User: The target is a bacterial polymerase beta nucleotidyltransferase domain-containing protein.

Target sequence: MNKKRQILSALESYFIHKAEIYHIDMVFLYGSWAAGLPKIESDVDIAVVFDKEMGREELFEIITTLSLELTNLLKIETDVLYIDEEFSKPMLYYNAIVHGVPVYIKSFTRYVDKRLYAIYQMEDFSIFGSRWQAEILERRMEKLNKVNSQEPEDRIQEPE

Starting minibinder: SREEMIEGYERDVALFEGILRVLRGRLAAERDSRKRERIERDIAIIQRLLAEAQRKLAEVKAQ

Structure prediction before any mutation:
Amino acid sequence: MNKKRQILSALESYFIHKAEIYHIDMVFLYGSWAAGLPKIESDVDIAVVFDKEMGREELFEIITTLSLELTNLLKIETDVLYIDEEFSKPMLYYNAIVHGVPVYIKSFTRYVDKRLYAIYQMEDFSIFGSRWQAEILERRMEKLNKVNSQEPEDRIQEPE
Amino acid sequence: SREEMIEGYERDVALFEGILRVLRGRLAAERDSRKRERIERDIAIIQRLLAEAQRKLAEVKAQ
Repeated sequence: MNKKRQILSALESYFIHKAEIYHIDMVFLYGSWAAGLPKIESDVDIAVVFDKEMGREELFEIITTLSLELTNLLKIETDVLYIDEEFSKPMLYYNAIVHGVPVYIKSFTRYVDKRLYAIYQMEDFSIFGSRWQAEILERRMEKLNKVNSQEPEDRIQEPE
Repeated sequence: SREEMIEGYERDVALFEGILRVLRGRLAAERDSRKRERIERDIAIIQRLLAEAQRKLAEVKAQ
């Protein structure tokens, strides 16, 4: 067992109560916990899609609140990724949506759209990536590894 | 573990079956031939993923 199952159950219960308050449409557990390969002290990685457009200040407050509340709930550092409608980080979002575990879905039809979109984005990336693979992938991996968090998220974000 | 793999594949199968239900409903309601072709391609992608998950589930269970 079964720390992963405990985490999943706690996340599911939390978002049943909180998703409407925070305008959340979908939540995914991703990263090492979703893959079943966590290390001792691995962060919990959560990705969130909202059901409406949000201003920058409101978004920051919700993301920060989710991170703090979930860290307290799980007793494990919890990082929250915002999945934007422009799909600005397609490799990261694909990993969360396609390889992650959905822990909350409000609109299943929007989930279907997001999943198909993520798949198509990665097919297009693979085609172009085969031509520009070394430089584009290196820069994208460096960006994932060096984002402002200063904390690696089990190798799907930047190193410090 | 084997039990975690079975749970994961069962979750995937249920998820893909749900996606297919949505897509088949869209296809049934769509009259434009180009949009129908796109929905049919989407269905084929998900059917392939479902078949793969089902095969992996059967392999683990045959253990």

Model: Every structure and binding effect here is predicted by computation, not measured.

User: The binder's Gly18, in helix 1, grazes the target's Phe108. What is your best estimate: does G18R strengthen, weaken or preserve binding?

Model: Preserves it, by this estimate. Arginine packs against Phe108, but the added contact brings no clear gain, so the starting design remains the baseline.

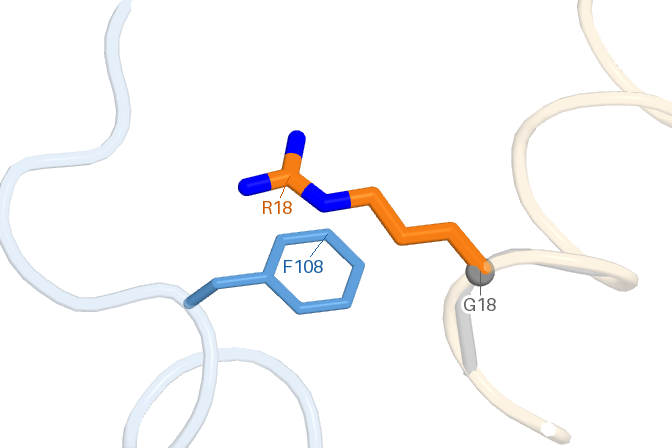
G18R beside the target's Phe108, with the old side chain gray, the new one orange and target residues blue. Throughout, dashed lines are the polar contacts of just the one model drawn; the text goes by what most predictions agree on, which may be fewer bonds.

User: In binder helix 2, Asp42 packs against the target's Leu116 and Tyr120 and hydrogen-bonds to that tyrosine. Is D42M likely to make the binder stickier?

Model: No, it is predicted to be far less sticky. No reliable pose emerges. Methionine is longer and lacks the carboxylate, so it probably cannot replace the hydrogen bond.

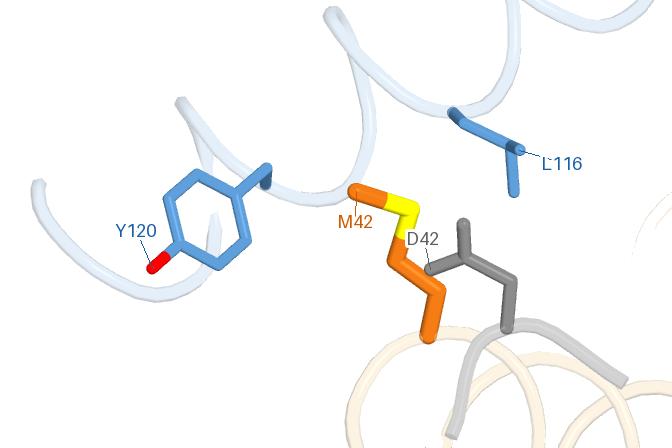
D42M with the target's Leu116 and Tyr120.

User: Any binding benefit from D42S, at that same contact with Leu116 and Tyr120?

Model: None. It's a large predicted liability. Serine only brushes both residues, and the binder's Arg11, Phe16 and Ile45 lose their packing on the target's Val101, Arg115 and Tyr120, respectively. Though polar, serine may be too short to make aspartate's hydrogen bond, which seems to steady the wider interface.

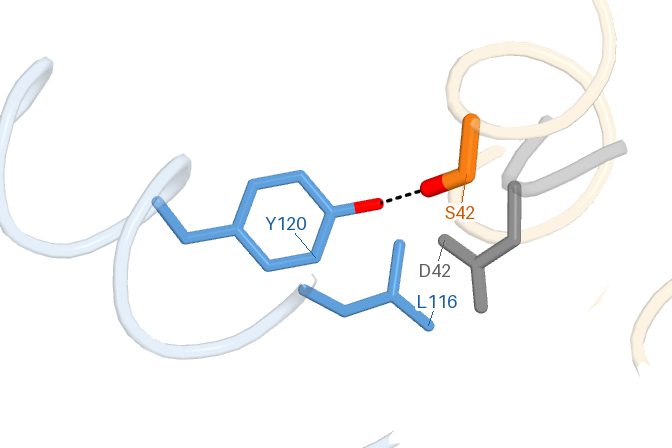
D42S with the target's Leu116 and Tyr120.

User: The binder's Glu40, in helix 2, has no lasting target contact. Is E40Q bad news for binding?

Model: No, the prediction is neutral. Glutamine also stays clear of the target, which likely explains why the lost charge matters little.

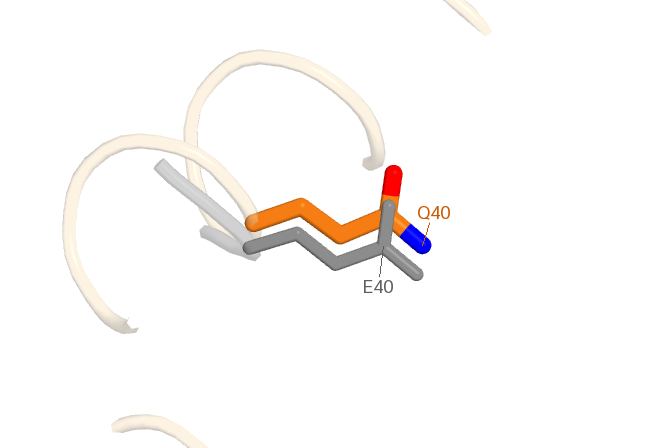
E40Q, with no target residue close enough to draw.

User: Leu23, in binder helix 1, rests against the target's Val112. Would L23P help or hurt the interaction?

Model: Hurt, and badly, in the prediction. The variant has no dependable pose. Proline lacks the backbone hydrogen that helical bonding needs, so it may distort the helix while also removing leucine's reach.

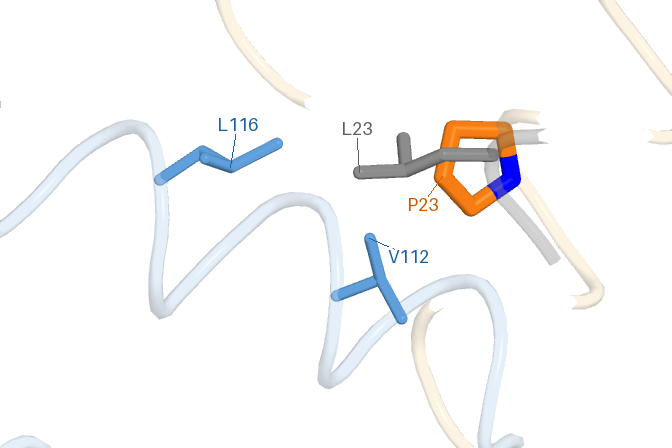
L23P overlaid on the earlier pose, with the target's Val112 and Leu116.

User: Is L23V, at the same Val112 contact, predicted to give tighter binding, and so worth synthesizing?

Model: No, it is expected to bind far worse. Valine only skims the target's Val112 and Leu116, and the binder's Leu15 loses its packing on the target's Tyr111. Being hydrophobic seems insufficient when the side chain is a carbon shorter.

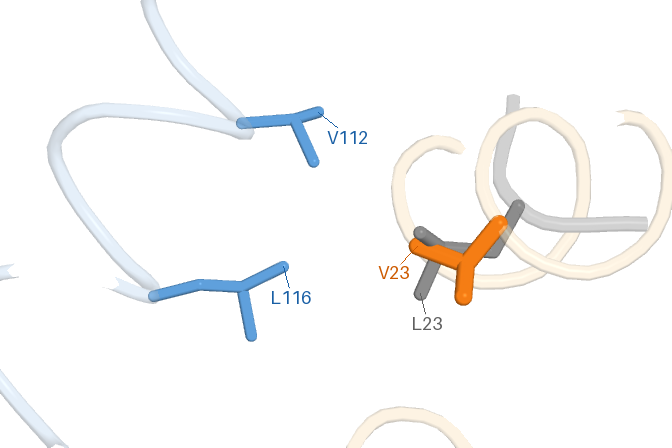
L23V with the target's Val112 and Leu116.

User: Ile19, in binder helix 1, sits against the target's Phe108, Tyr111 and Val112. Would you estimate that I19Y strengthens, weakens or preserves binding?

Model: Weakens it greatly, by this estimate. The binder finds no convincing placement. A rigid aromatic ring is probably too bulky for the hydrophobic space isoleucine occupies.

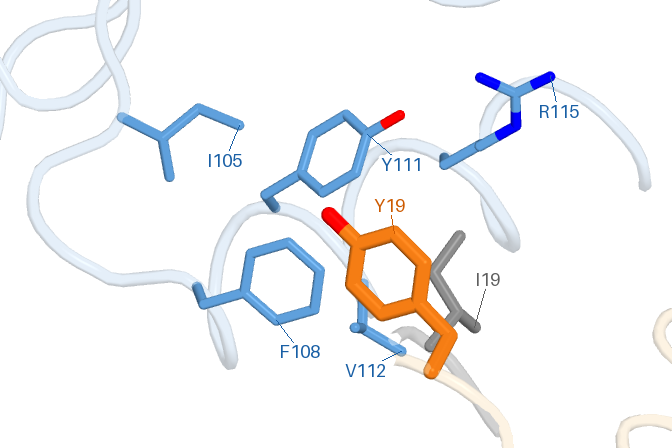
I19Y overlaid on the earlier pose, with the target's Ile105, Phe108, Tyr111, Val112 and Arg115.

User: Phe16, in binder helix 1, lies against the target's Arg115. Is F16L likely to make the binder stickier?

Model: Yes, it is predicted to be much stickier, and this variant becomes the baseline. Leucine hardly touches Arg115, which now forms a salt bridge with the binder's Asp12. Removing the ring may give the arginine room to reach polar partners.

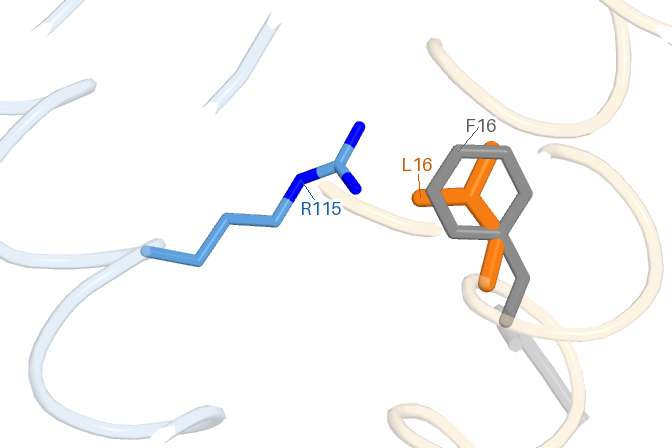
F16L with the target's Arg115.

User: The binder's Glu52, in helix 2, makes no consistent target contact. Any benefit from E52D?

Model: No predicted benefit, no harm. Aspartate keeps the charge and likewise finds no steady partner, so the baseline stays.

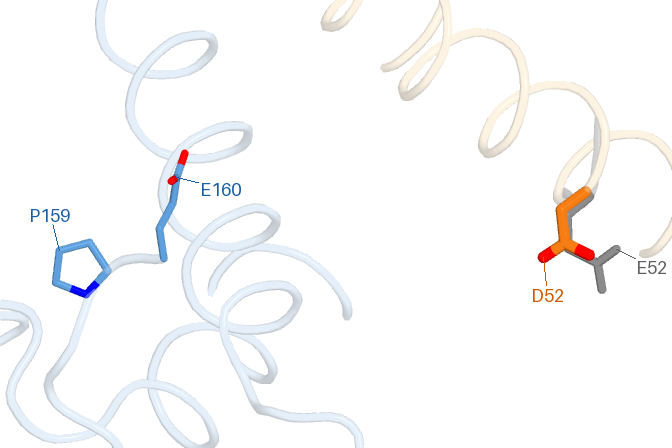
E52D with the target's Pro159 and Glu160.

User: Back to the binder's Ile19, against the target's Phe108, Tyr111 and Val112. Is I19W bad news?

Model: Yes, predicted binding suffers greatly. The binder adopts a different pose, with tryptophan hydrogen-bonding to the target's Asp113 and packing on Leu116, Tyr117 and Tyr120. Like tyrosine, it probably cannot fit the original site, and the new contacts do not compensate.

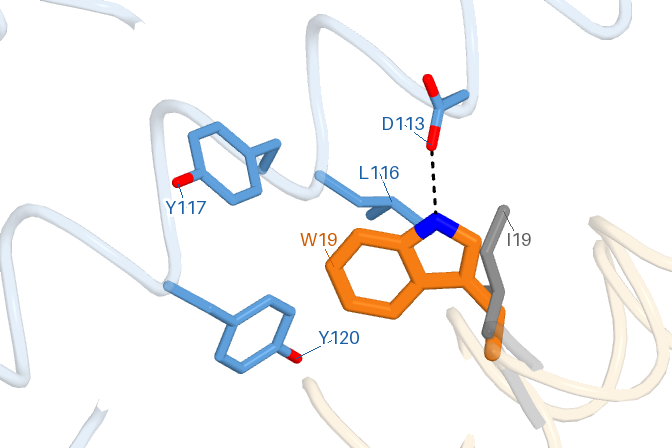
I19W with the old binder overlaid on the new pose, showing the target's Asp113, Leu116, Tyr117 and Tyr120.

User: Leu49, in binder helix 2, only brushes the target's Ile119. Would L49Q help or hurt?

Model: Help, by the prediction, so it joins F16L in the baseline. Glutamine hydrogen-bonds to the target's Arg115. The binder's Leu15, Ile19 and Ile45 gain packing on the target's Phe108, Arg115 and Ile119, respectively. Meanwhile, the Asp12 salt bridge disappears, as does a contact between the binder's Leu23 and the target's Leu116. The amide plausibly turns an underused position into a partner for the arginine, letting both helices settle against the target.

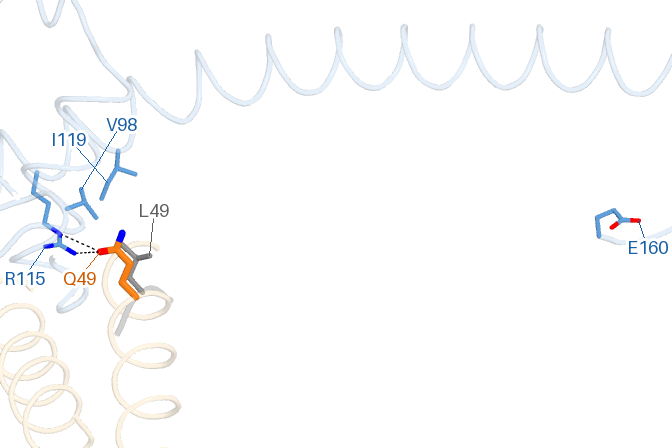
L49Q with the target's Val98, Arg115, Ile119 and Glu160.

User: Glu7, in binder helix 1, forms a salt bridge with the target's Arg5. Is E7A expected to give tighter binding, making it worth synthesizing?

Model: Probably not; predicted binding looks unchanged. Alanine makes no stable contact, suggesting that the bridge contributes little, perhaps because water competes for both charges.

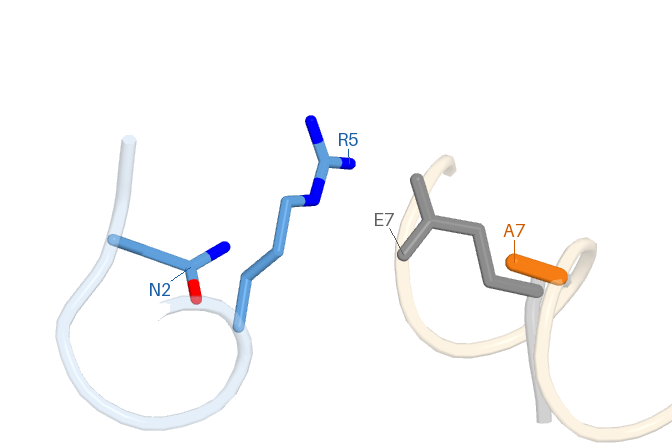
E7A with the target's Asn2 and Arg5.

User: Arg41, in binder helix 2, grazes the target's Tyr120. Is R41K predicted to strengthen, weaken or preserve binding?

Model: Preserve it, by this estimate. Lysine keeps the positive charge and the same faint contact, so the interface probably sees little difference.

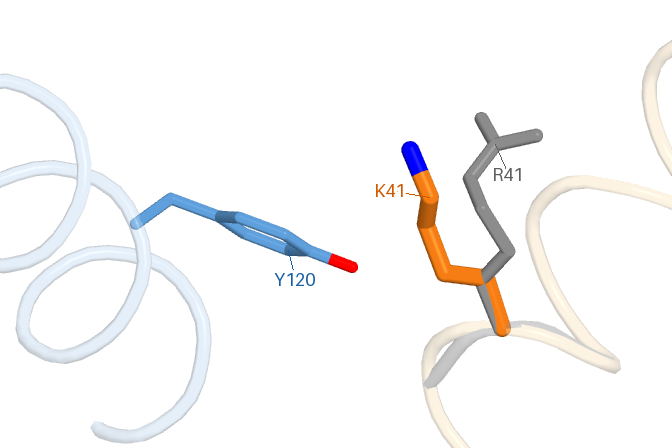
R41K with the old binder overlaid on the new pose, showing the target's Tyr120.

User: The binder's Leu16 makes only light contact with the target's Arg115. Is L16A likely to make it stickier?

Model: No, predicted binding is about the same, and the baseline keeps leucine. Alanine has no steady target contact. This supports the idea that F16L's predicted gain comes from removing phenylalanine rather than from leucine's own packing.

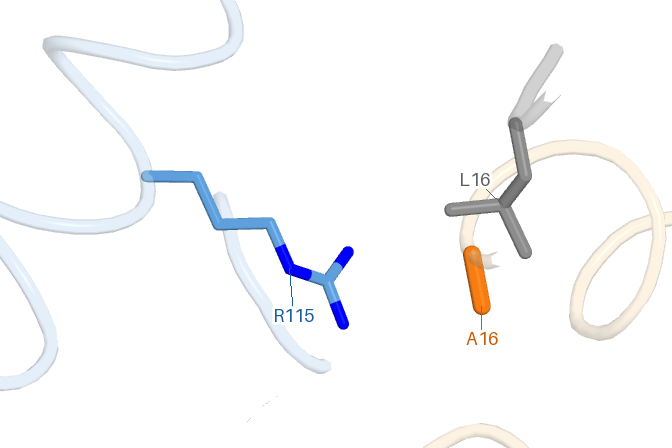
L16A with the target's Arg115.

User: The binder's Leu23 still packs against the target's Val112. Any benefit from L23I?

Model: Neither benefit nor harm is predicted. Isoleucine contacts both Val112 and Leu116 on the target. It branches next to the backbone as valine does, so size may explain their different results, although the two variants start from different baselines.

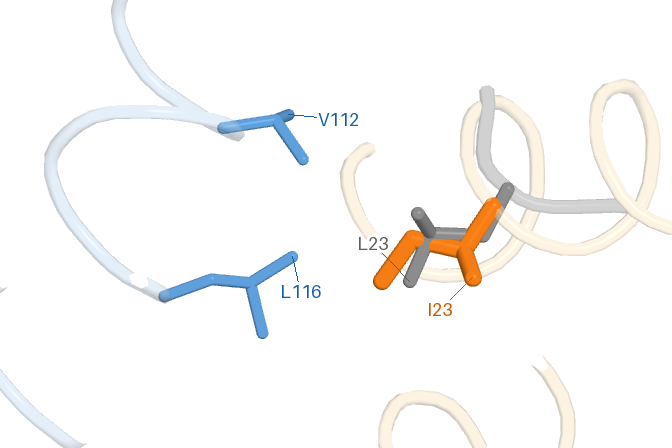
L23I with the target's Val112 and Leu116.

User: The binder's Ile19 now touches the target's Phe108, Tyr111, Val112 and Arg115. Is I19V bad news?

Model: No, it's neutral news in the prediction, and the baseline stands. Valine keeps only Phe108 and Val112, while the binder's Arg26 gains a hydrogen bond to the backbone of the target's Thr109. The site appears to tolerate a little empty space far better than aromatic bulk.

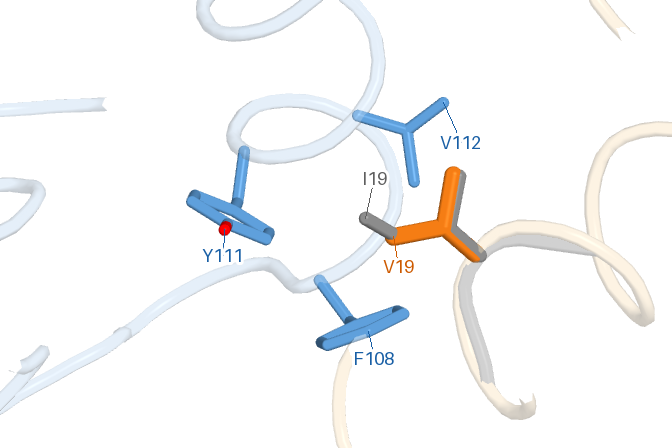
I19V with the old binder overlaid on the new pose, showing the target's Phe108, Tyr111 and Val112.

User: Which design is best overall?

Model: The one carrying F16L and L49Q. It has a confidently modelled interface and far better predicted binding than the starting design.

Final sequence: SREEMIEGYERDVALLEGILRVLRGRLAAERDSRKRERIERDIAIIQRQLAEAQRKLAEVKAQ

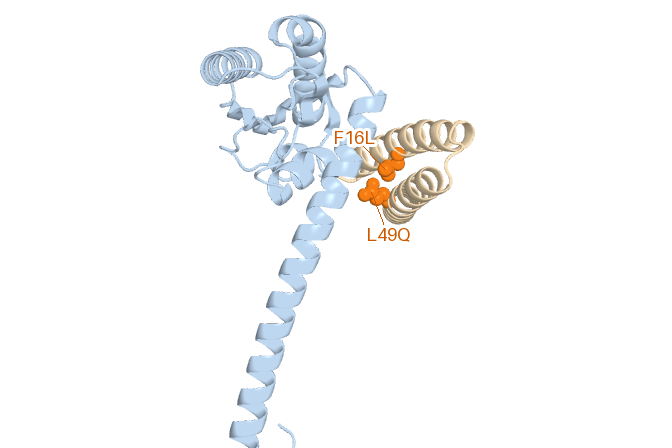
The whole final complex, with the target pale blue, the binder pale orange and the substituted side chains as orange spheres.

User: What does this target want from a binder?

Model: The predictions favor aliphatic side chains on its hydrophobic surface, supported by well-placed hydrogen bonds. In binder helix 1, Leu15, Ile19, Val22 and Leu23 together cover the target's Pro102, Phe108, Tyr111 and Val112, while Arg26 pairs with the target's Asp113. In helix 2, Ile45 and Ile46 cover the target's Leu116, Ile119 and Tyr120. Of these binder positions, only 19 and 23 are probed by substitution: 19 suits isoleucine or valine, and 23 suits leucine or isoleucine.

The favored polar partners are the binder's Asp42 for the target's Tyr120 and Gln49 for its Arg115, with leucine or alanine at binder position 16. The substitutions at 7, 18, 40, 41 and 52 make little predicted difference. The predictions argue against phenylalanine at 16, tyrosine or tryptophan at 19, proline or valine at 23, and methionine or serine at 42.